# Fitting an antibody to a DUF4160 protein

The surface this antibody covers on its target, a DUF4160 domain-containing protein, is made of strands, their neighbouring loops and a little helix. It mixes aromatic and charged side chains with exposed backbone.

Target: MPVALRQGGLRYYFFSNEGQPPELPHIHVKGGGRDAKIWLEPGISIADSYGFNPRELSNILRVVEDNRDLLLKAWHDHFGN

Starting antibody Fv: VH: QVQLQESGPGLVKPSETLSLTCTVSGFSISEEPYHWVRQAPGKGLEWLGVIDDEDDTYYNTPFTSRLTISVDTSKNQFSLKLSSVTAADTAVYYCARRKEMARNHWGQGTLVTVSS VL: EIVLTQSPDFQSVTPKEKVTITCRASQSILTGKHWYQQKPDQSPKLLIKHLNGGQSGIPSRFSGSGSGTDFTLTINSLEAEDAATYYCQQGYGGPPTFGQGTKLEIK

Here is the predicted structure of the unmutated complex.
């Protein structure tokens, strides 16, 4: 699972595709056993999470928004589209 | 195809440790977080905890002092230990994988009864 | 922790009816709203992810909607095989939590 960004003690990463139709672009975020899935399209939003509180999720969304173009490019480079 | 199989003793005595193993086939557990969920007879679902590919864990609050989840990547297995069990811990225990694939893979579940 | 309360707890239903199950969260949840179906002696099955996202192999008669603290599962034109217990689940914050369940039975 490639890590696209490290910030604030968190890792922003992609899962490997295992033969399922690809979902819309998204990024996973983890640290300290906590995990979140964040949609990159059509807009930045939380898909699912556990362990993070609302303030932490808000900070995660800001980091993803600030790095959207980098993360989208990394997504497309990783999944070949 | 990803398949999950729970295994372990179906009967555990009060005050002892409940120990279960989830064997994963068709996929390496080193890439995705794995969860334990339980369901007491006639009751709803209760999320217990998760372990990720770096052995980081997050446990539901009532279980933080009694629950241990671990992984053995060489056997493609992850495990649950719940110490100091009582009759309230009698349940069907499920291992599950979710999130990345937008699919929820659950094992068939295994009933563990806590009784003297 | 975010508590989910389902309504109703139980409903006896007639085939071809439209059925709505409501889930209310103890605080506002913007995303991470999911629905599961559990038939007797089976493991839970994901029906709806992320509020209104269908799943492969799940009939189109199942749909989800809602906003804020409330979200719903709707079954359009109920079929006999839909007799099951349905659970809502939040994956928005803190530990994941489930509603208490709604049991549907066929009249």

All structures and binding effects here are model predictions, not experimental findings.

Binder residues are marked VH or VL and numbered sequentially along each chain; unmarked residues belong to the target. Each variant is built on the best design so far, the current lead, and its swaps carry forward only if it improves on that lead.

## Variant 1

Q: Does VH Asp52Arg/Arg103Thr loosen the binder's hold?

A: No, the predicted hold is about the same. VH Asp52 only grazes the target, whereas arginine reaches Tyr13 and Asp35, at the price of sitting near positive Lys30. VH Thr103 makes no steady contact. The pose shifts and other contacts go, perhaps cancelling the gains.

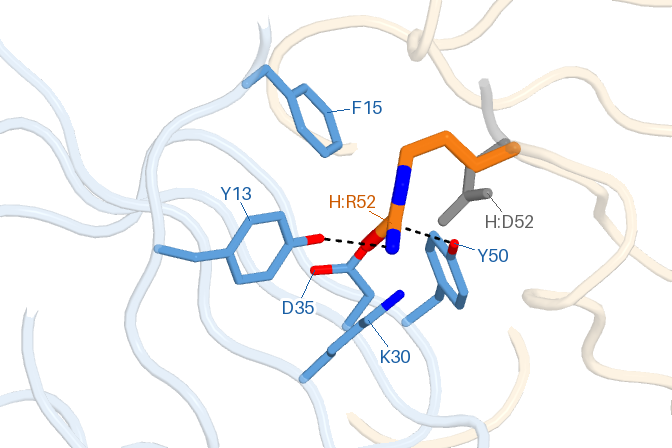
VH Asp52Arg, with the old side chain gray, the new one orange, and target Tyr13, Lys30 and Asp35 blue. These views use one predicted model apiece and draw its polar contacts as dashes; the text counts only contacts that most of the models share.

## Variant 2

Q: What is VL Thr31Leu/His34Tyr likely to do to binding?

A: Likely nothing. VL Leu31 still rests against Ile46 but lacks threonine's hydroxyl for bonding to its backbone. VL Tyr34 keeps the hydrogen bond to Asp48 and adds contacts with Ser49 and Tyr50, while the shifted pose separates VH Val50 and VH Tyr58 from Tyr50.

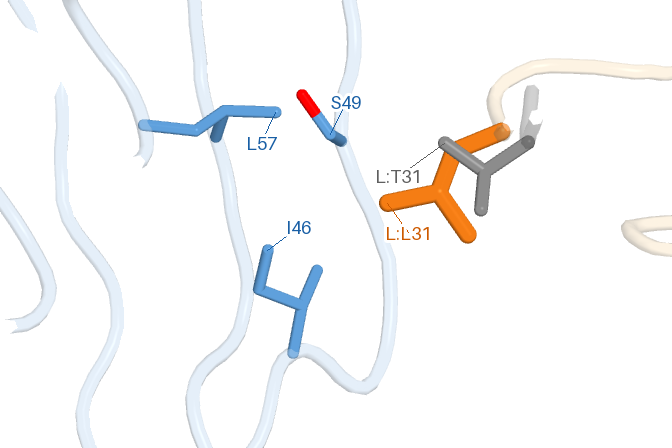
VL Thr31Leu beside target Ile46, Ser49 and Leu57.

## Variant 3

Q: Say we introduce VH Arg98His/VL Pro96Val. Gain, loss or no real change?

A: A predicted loss. In the current lead, VH Arg98 forms a salt bridge with Asp48 and VL Pro96 lies against Tyr50. Shorter, mostly neutral histidine could forfeit that bridge, but the variant's pose is too uncertain to tell.

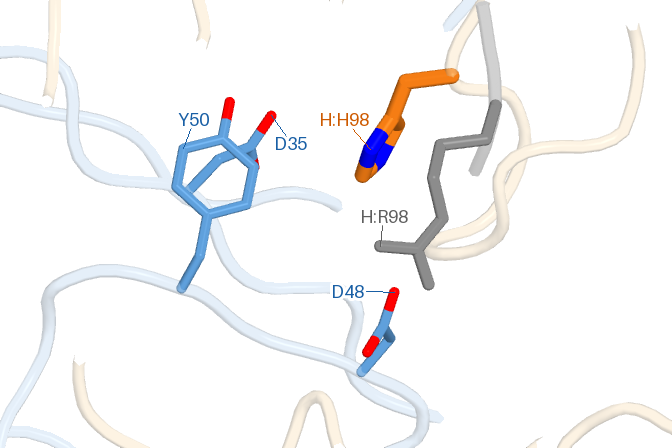
VH Arg98His laid onto the earlier pose, near target Asp35, Asp48 and Tyr50.

## Variant 4

Q: Does VH Tyr58Lys/VL Gly91Ser weaken binding?

A: No, modelled binding looks unaffected. VH Lys58 gives up the ring's packing against Gly33, Tyr50 and Gly51. As the pose shifts, VL Ser91 meets Tyr50 and trades a backbone bond with Ser49 for one with Gly51, which may compensate.

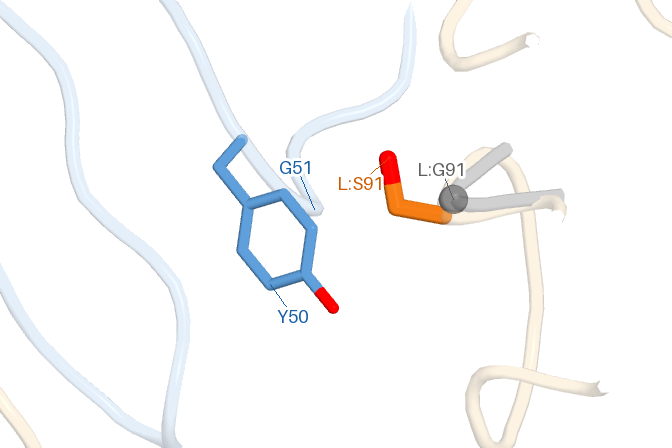
VL Gly91Ser beside target Tyr50 and Gly51.

## Variant 5

Q: How does predicted affinity change with VH Phe27Tyr/Glu32Ala?

A: It holds steady. The ring at VH 27 moves from Glu18 to Asn17, and little VH Ala32 hardly reaches Phe15, where glutamate rests. Neither original contact seems essential.

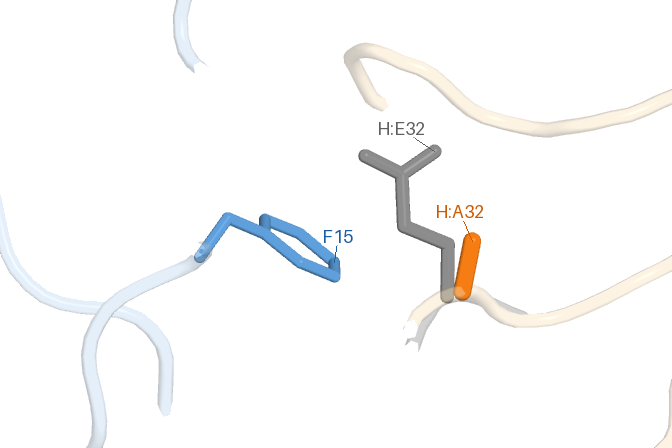
VH Glu32Ala beside target Phe15.

## Variant 6

Q: Should we expect VH Glu100Ile/VL His50Val to bind less well than the current lead?

A: No, comparable binding is expected. VH 100 leaves Phe15 for Asp35, Asp48 and Ser49, while VL 50 loses Trp39 and Ala47. The binder adopts a different pose, so this says little about either side chain in its original setting.

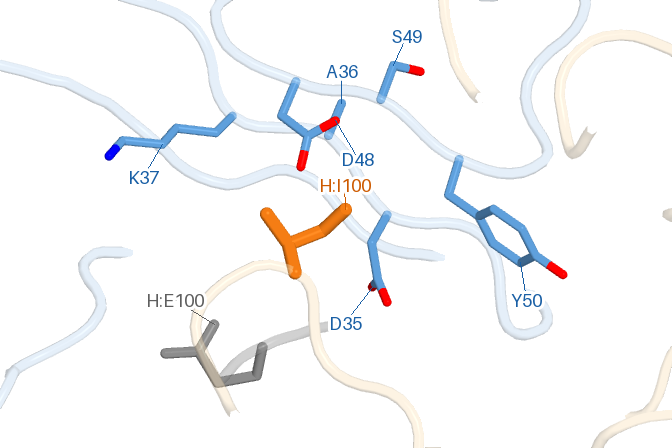
VH Glu100Ile near target Asp35, Asp48 and Ser49.

## Variant 7

Q: Does VH Met101Phe/VL Gly93Ser reduce the binder's grip?

A: No, the predicted grip becomes firmer, making this the current lead. VH Met101 has no stable partner, but phenylalanine's broad ring packs against Phe15, Glu18 and Glu23. VL Ser93, like the glycine, only brushes the target. The added packing is a plausible cause, though neither swap is tested alone.

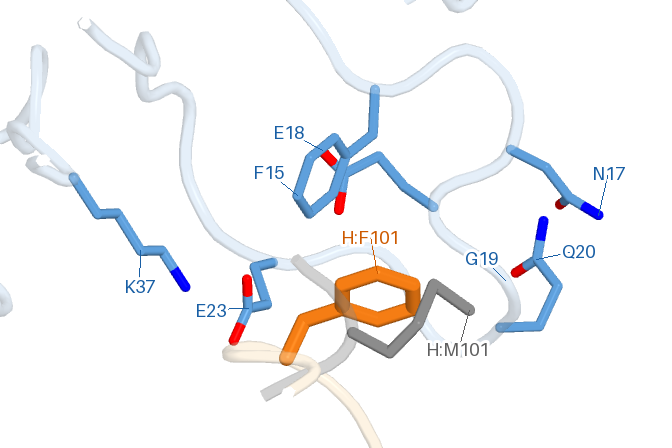
VH Met101Phe among target Phe15, Glu18 and Glu23.

## Variant 8

Q: What is VL His50Ile likely to do to binding?

A: Enhance it, the model predicts, and the swap is kept. Histidine touches Ala47, whereas isoleucine makes no lasting contact, and the hydrogen bond from VL His34 to Asp48 also drops out. These contacts do not explain the gain.

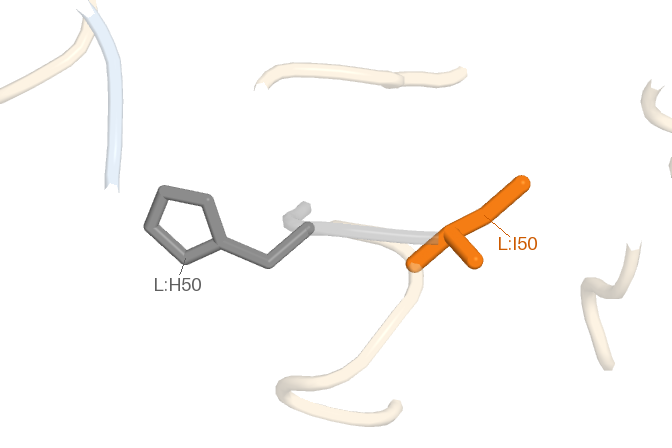
VL His50Ile, with no target residue close enough to draw.

## Variant 9

Q: Suppose we make VH Thr57Ala/Glu100Asp. Gain, loss or no real change?

A: A predicted gain, and both swaps carry forward. VH Glu100 by now pairs with Lys37 but lies near negative Glu23 and Asp48. Shorter aspartate stays near only Glu23, possibly easing repulsion. VH 57 remains peripheral, VH Glu31 gains contacts with Met1 and Phe15, and VH Asp53 loses its bridge to Lys30. Neither swap can claim sole credit.

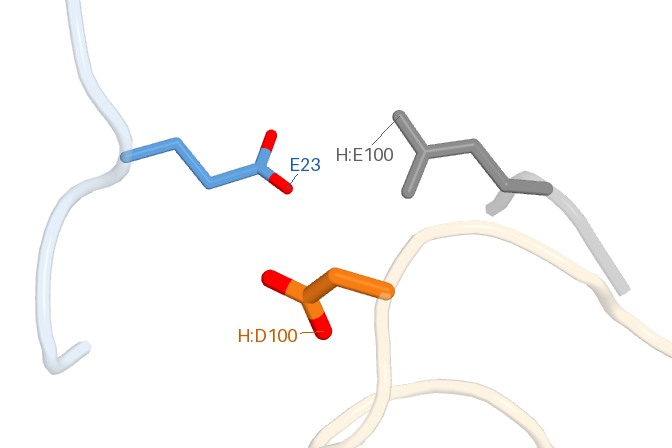
VH Glu100Asp beside target Glu23.

## Variant 10

Q: Does VH Lys99Arg/VL Tyr92Phe weaken binding?

A: Yes, predicted binding is far weaker. VH Arg99 reaches Phe15, where lysine has no steady contact, but VH Glu31 loses Phe15 and Ser16 as the pose shifts. VL Phe92 keeps Leu57 and gains Pro54 while giving up Ile46 and the backbone bond to Ser49.

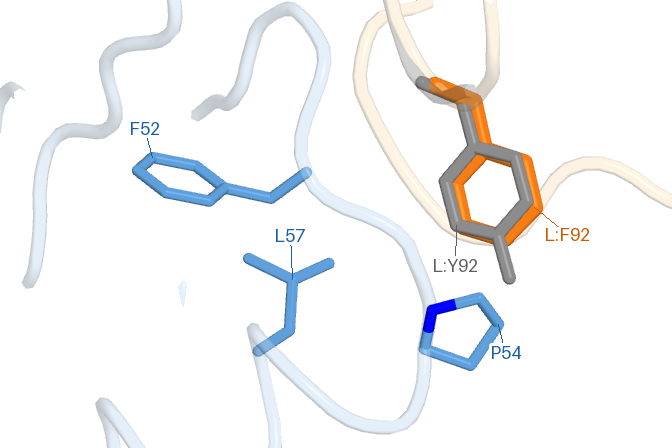
VL Tyr92Phe near target Phe52, Pro54 and Leu57.

## Variant 11

Q: How does predicted affinity respond to VL Tyr92Phe alone?

A: It falls sharply. Phenylalanine retains the packing against Ile46 and Leu57 and the backbone bond to Ser49; elsewhere, VH Asp100 loses its packing against Glu23. The tyrosine hydroxyl appears to matter, but the contacts do not reveal why.

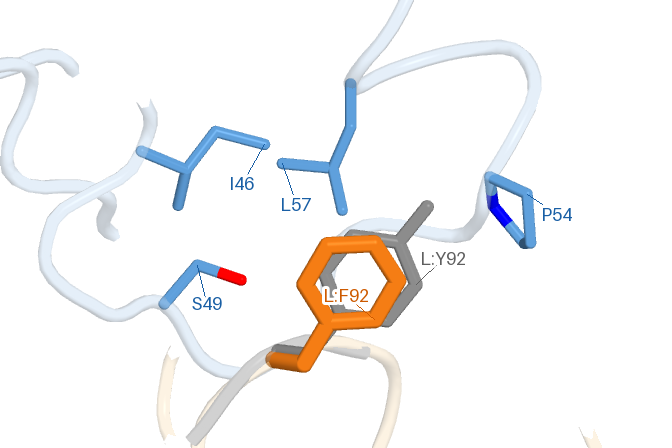
VL Tyr92Phe near target Ile46, Ser49 and Leu57.

## Variant 12

Q: Would we expect VH Glu54Tyr to bind less well than the current lead?

A: Yes, much weaker binding is expected. Glutamate forms salt bridges with both Arg11 and Lys30, while tyrosine merely leans on Met1. A neutral ring seems a poor substitute for an acid at this positive patch.

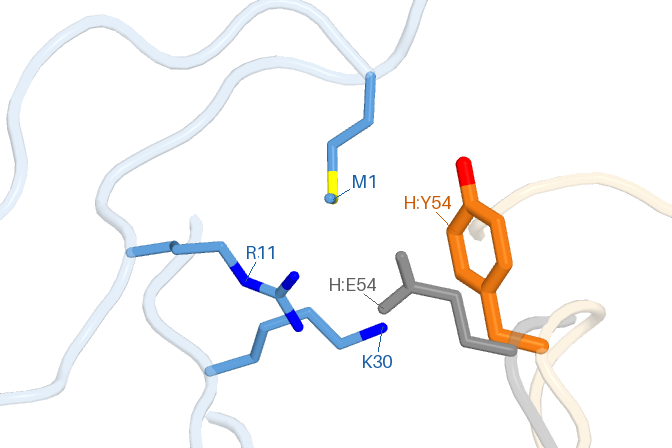
VH Glu54Tyr near target Met1, Arg11 and Lys30.

## Variant 13

Q: Does VH Glu31Tyr loosen the hold on the target?

A: Yes, the predicted hold is greatly reduced. Glutamate hydrogen-bonds to Ser16 and the backbone of Met1 while nestling against Tyr13 and Phe15. Tyrosine engages only Asn17, suggesting that its bulky ring cannot reproduce that network.

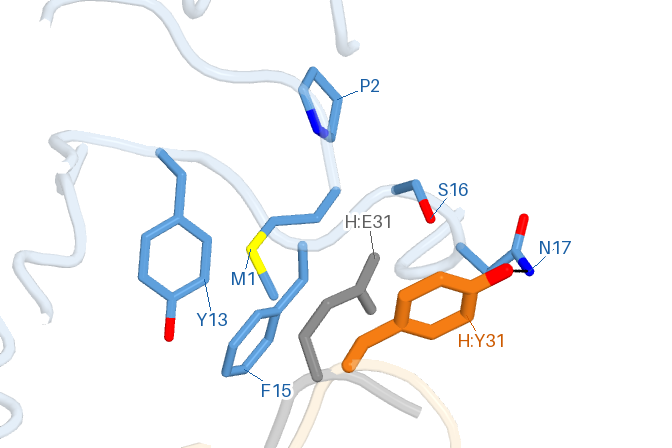
VH Glu31Tyr among target Met1, Tyr13, Phe15, Ser16 and Asn17.

## Variant 14

Q: What is the likely effect of VH Tyr58Asn/VL Gly94Leu?

A: A large drop in predicted binding. VH Asn58 exchanges packing against Tyr50 and Gly51 for a bond to Gly32's backbone. VL Leu94 touches Arg34 and Gly51 but loses glycine's backbone bonds to Gly51 and Phe52. The pose shifts, perhaps because leucine needs more room.

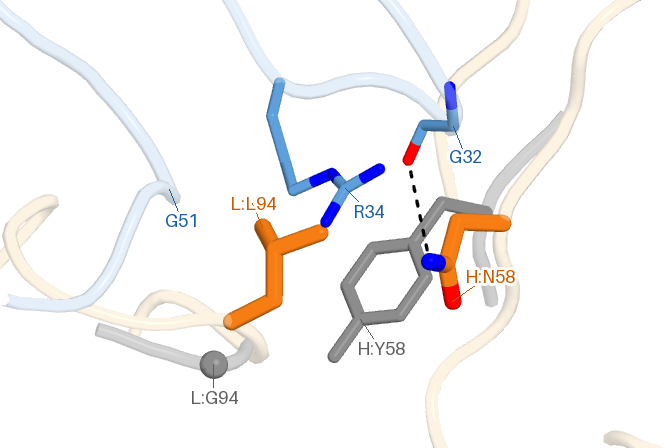
VH Tyr58Asn/VL Gly94Leu near target Gly32, Arg34 and Gly51.

## Variant 15

Q: Say we build VH Glu31Leu/Asp52Glu. Gain, loss or no real change?

A: A large predicted loss. VH Leu31 cannot make glutamate's side-chain bonds to Met1 and Ser16. VH Glu52 contacts the stretch from Lys30 to Arg34, but without the Lys30 salt bridge that aspartate now makes. With two swaps and a different pose, the blame is hard to divide.

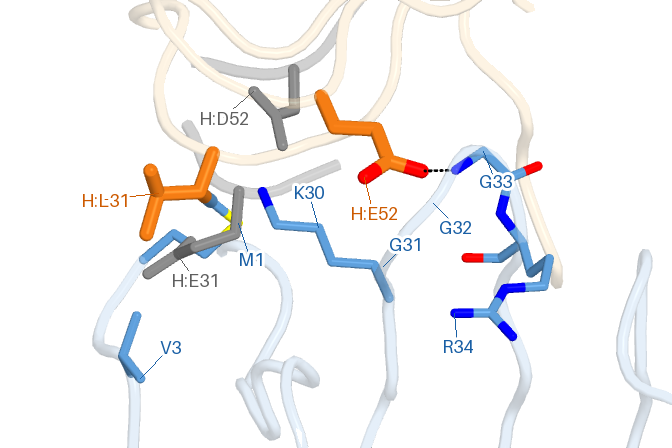
VH Glu31Leu/Asp52Glu near target Met1, Lys30, Gly33 and Arg34.

## Variant 16

Q: Does VH Tyr58His/VL Gly94Leu weaken binding?

A: Yes, severely in the model. VH His58 leaves Tyr50 and just skims Gly32, and VL Leu94 again loses the backbone bonds in a shifted pose. Since variant 4 tolerates replacing VH Tyr58, suspicion falls on the leucine, although it is never tested alone.

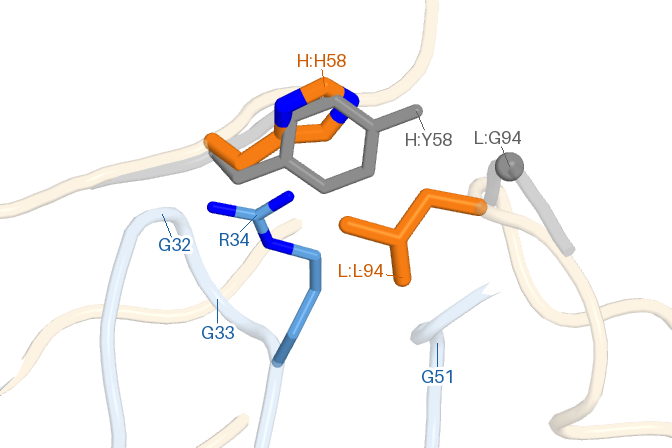
VH Tyr58His/VL Gly94Leu near target Gly32, Arg34 and Gly51.

## Variant 17

Q: What happens to predicted affinity with VH Asp52Tyr?

A: It falls steeply. Tyrosine removes the charge that pairs with Lys30, and no reliable pose emerges. Arginine is tolerated here in variant 1, perhaps because the starting aspartate has no such bridge to lose and arginine finds partners of its own.

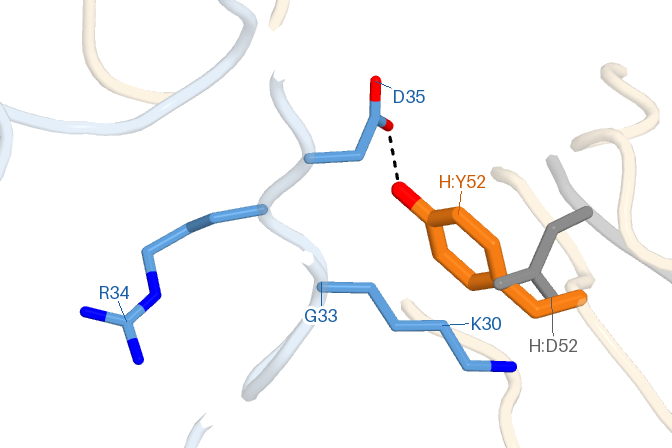
VH Asp52Tyr near target Lys30, Gly33, Arg34 and Asp35.

## Variant 18

Q: Should we anticipate weaker binding from VH His35Val?

A: No, comparable binding is anticipated, so the current lead stays. Valine loses histidine's contact with Tyr50, but VH Arg98 picks up that ring and a salt bridge with Asp35, possibly making up the difference.

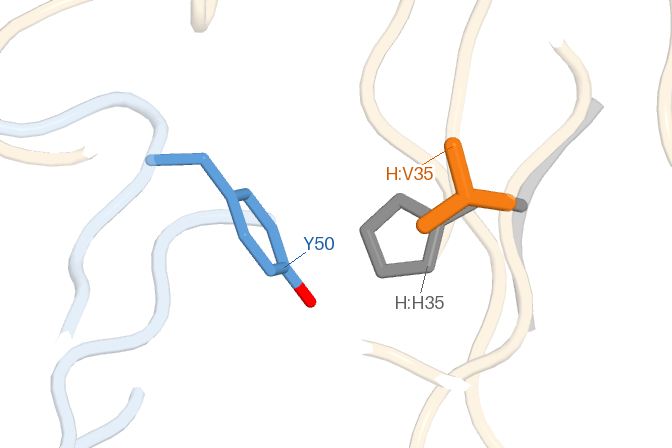
VH His35Val beside target Tyr50.

## What this target wants

The best design is variant 9, which carries VH Thr57Ala/Glu100Asp/Met101Phe and VL His50Ile/Gly93Ser. It is predicted to bind far better than the start, with a confidently modelled interface.

Final design: VH: QVQLQESGPGLVKPSETLSLTCTVSGFSISEEPYHWVRQAPGKGLEWLGVIDDEDDAYYNTPFTSRLTISVDTSKNQFSLKLSSVTAADTAVYYCARRKDFARNHWGQGTLVTVSS VL: EIVLTQSPDFQSVTPKEKVTITCRASQSILTGKHWYQQKPDQSPKLLIKILNGGQSGIPSRFSGSGSGTDFTLTINSLEAEDAATYYCQQGYSGPPTFGQGTKLEIK

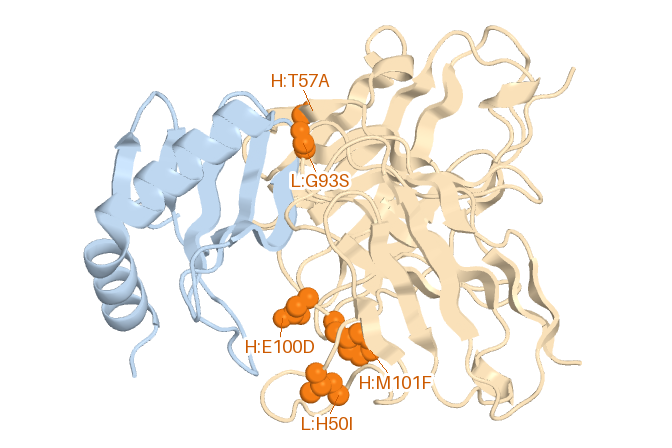
The final complex, with the target pale blue, the binder pale orange and the changed side chains as orange spheres.

The predictions favor acids at three VH positions: glutamate at 31 to bond with Met1 and Ser16, aspartate at 52 for Lys30, and glutamate at 54 for Arg11 and Lys30. Opposite Asp48, they appear to favor keeping VH Arg98.

Along the target's stretch from Ile46 to Phe52, they favor close backbone pairing through VL Gly91 and VL Gly94, with tyrosine at VL 92 against Ile46 and Leu57. The packing around Tyr50 is more forgiving. Isoleucine is preferred to histidine at VL 50, and VH Phe101 arrives with a gain, though neither makes steady target contact in the final model.

The swaps to avoid, on these predictions, are tyrosine in place of any of the three acids, phenylalanine at VL 92 and, probably, a bulky side chain at VL 94.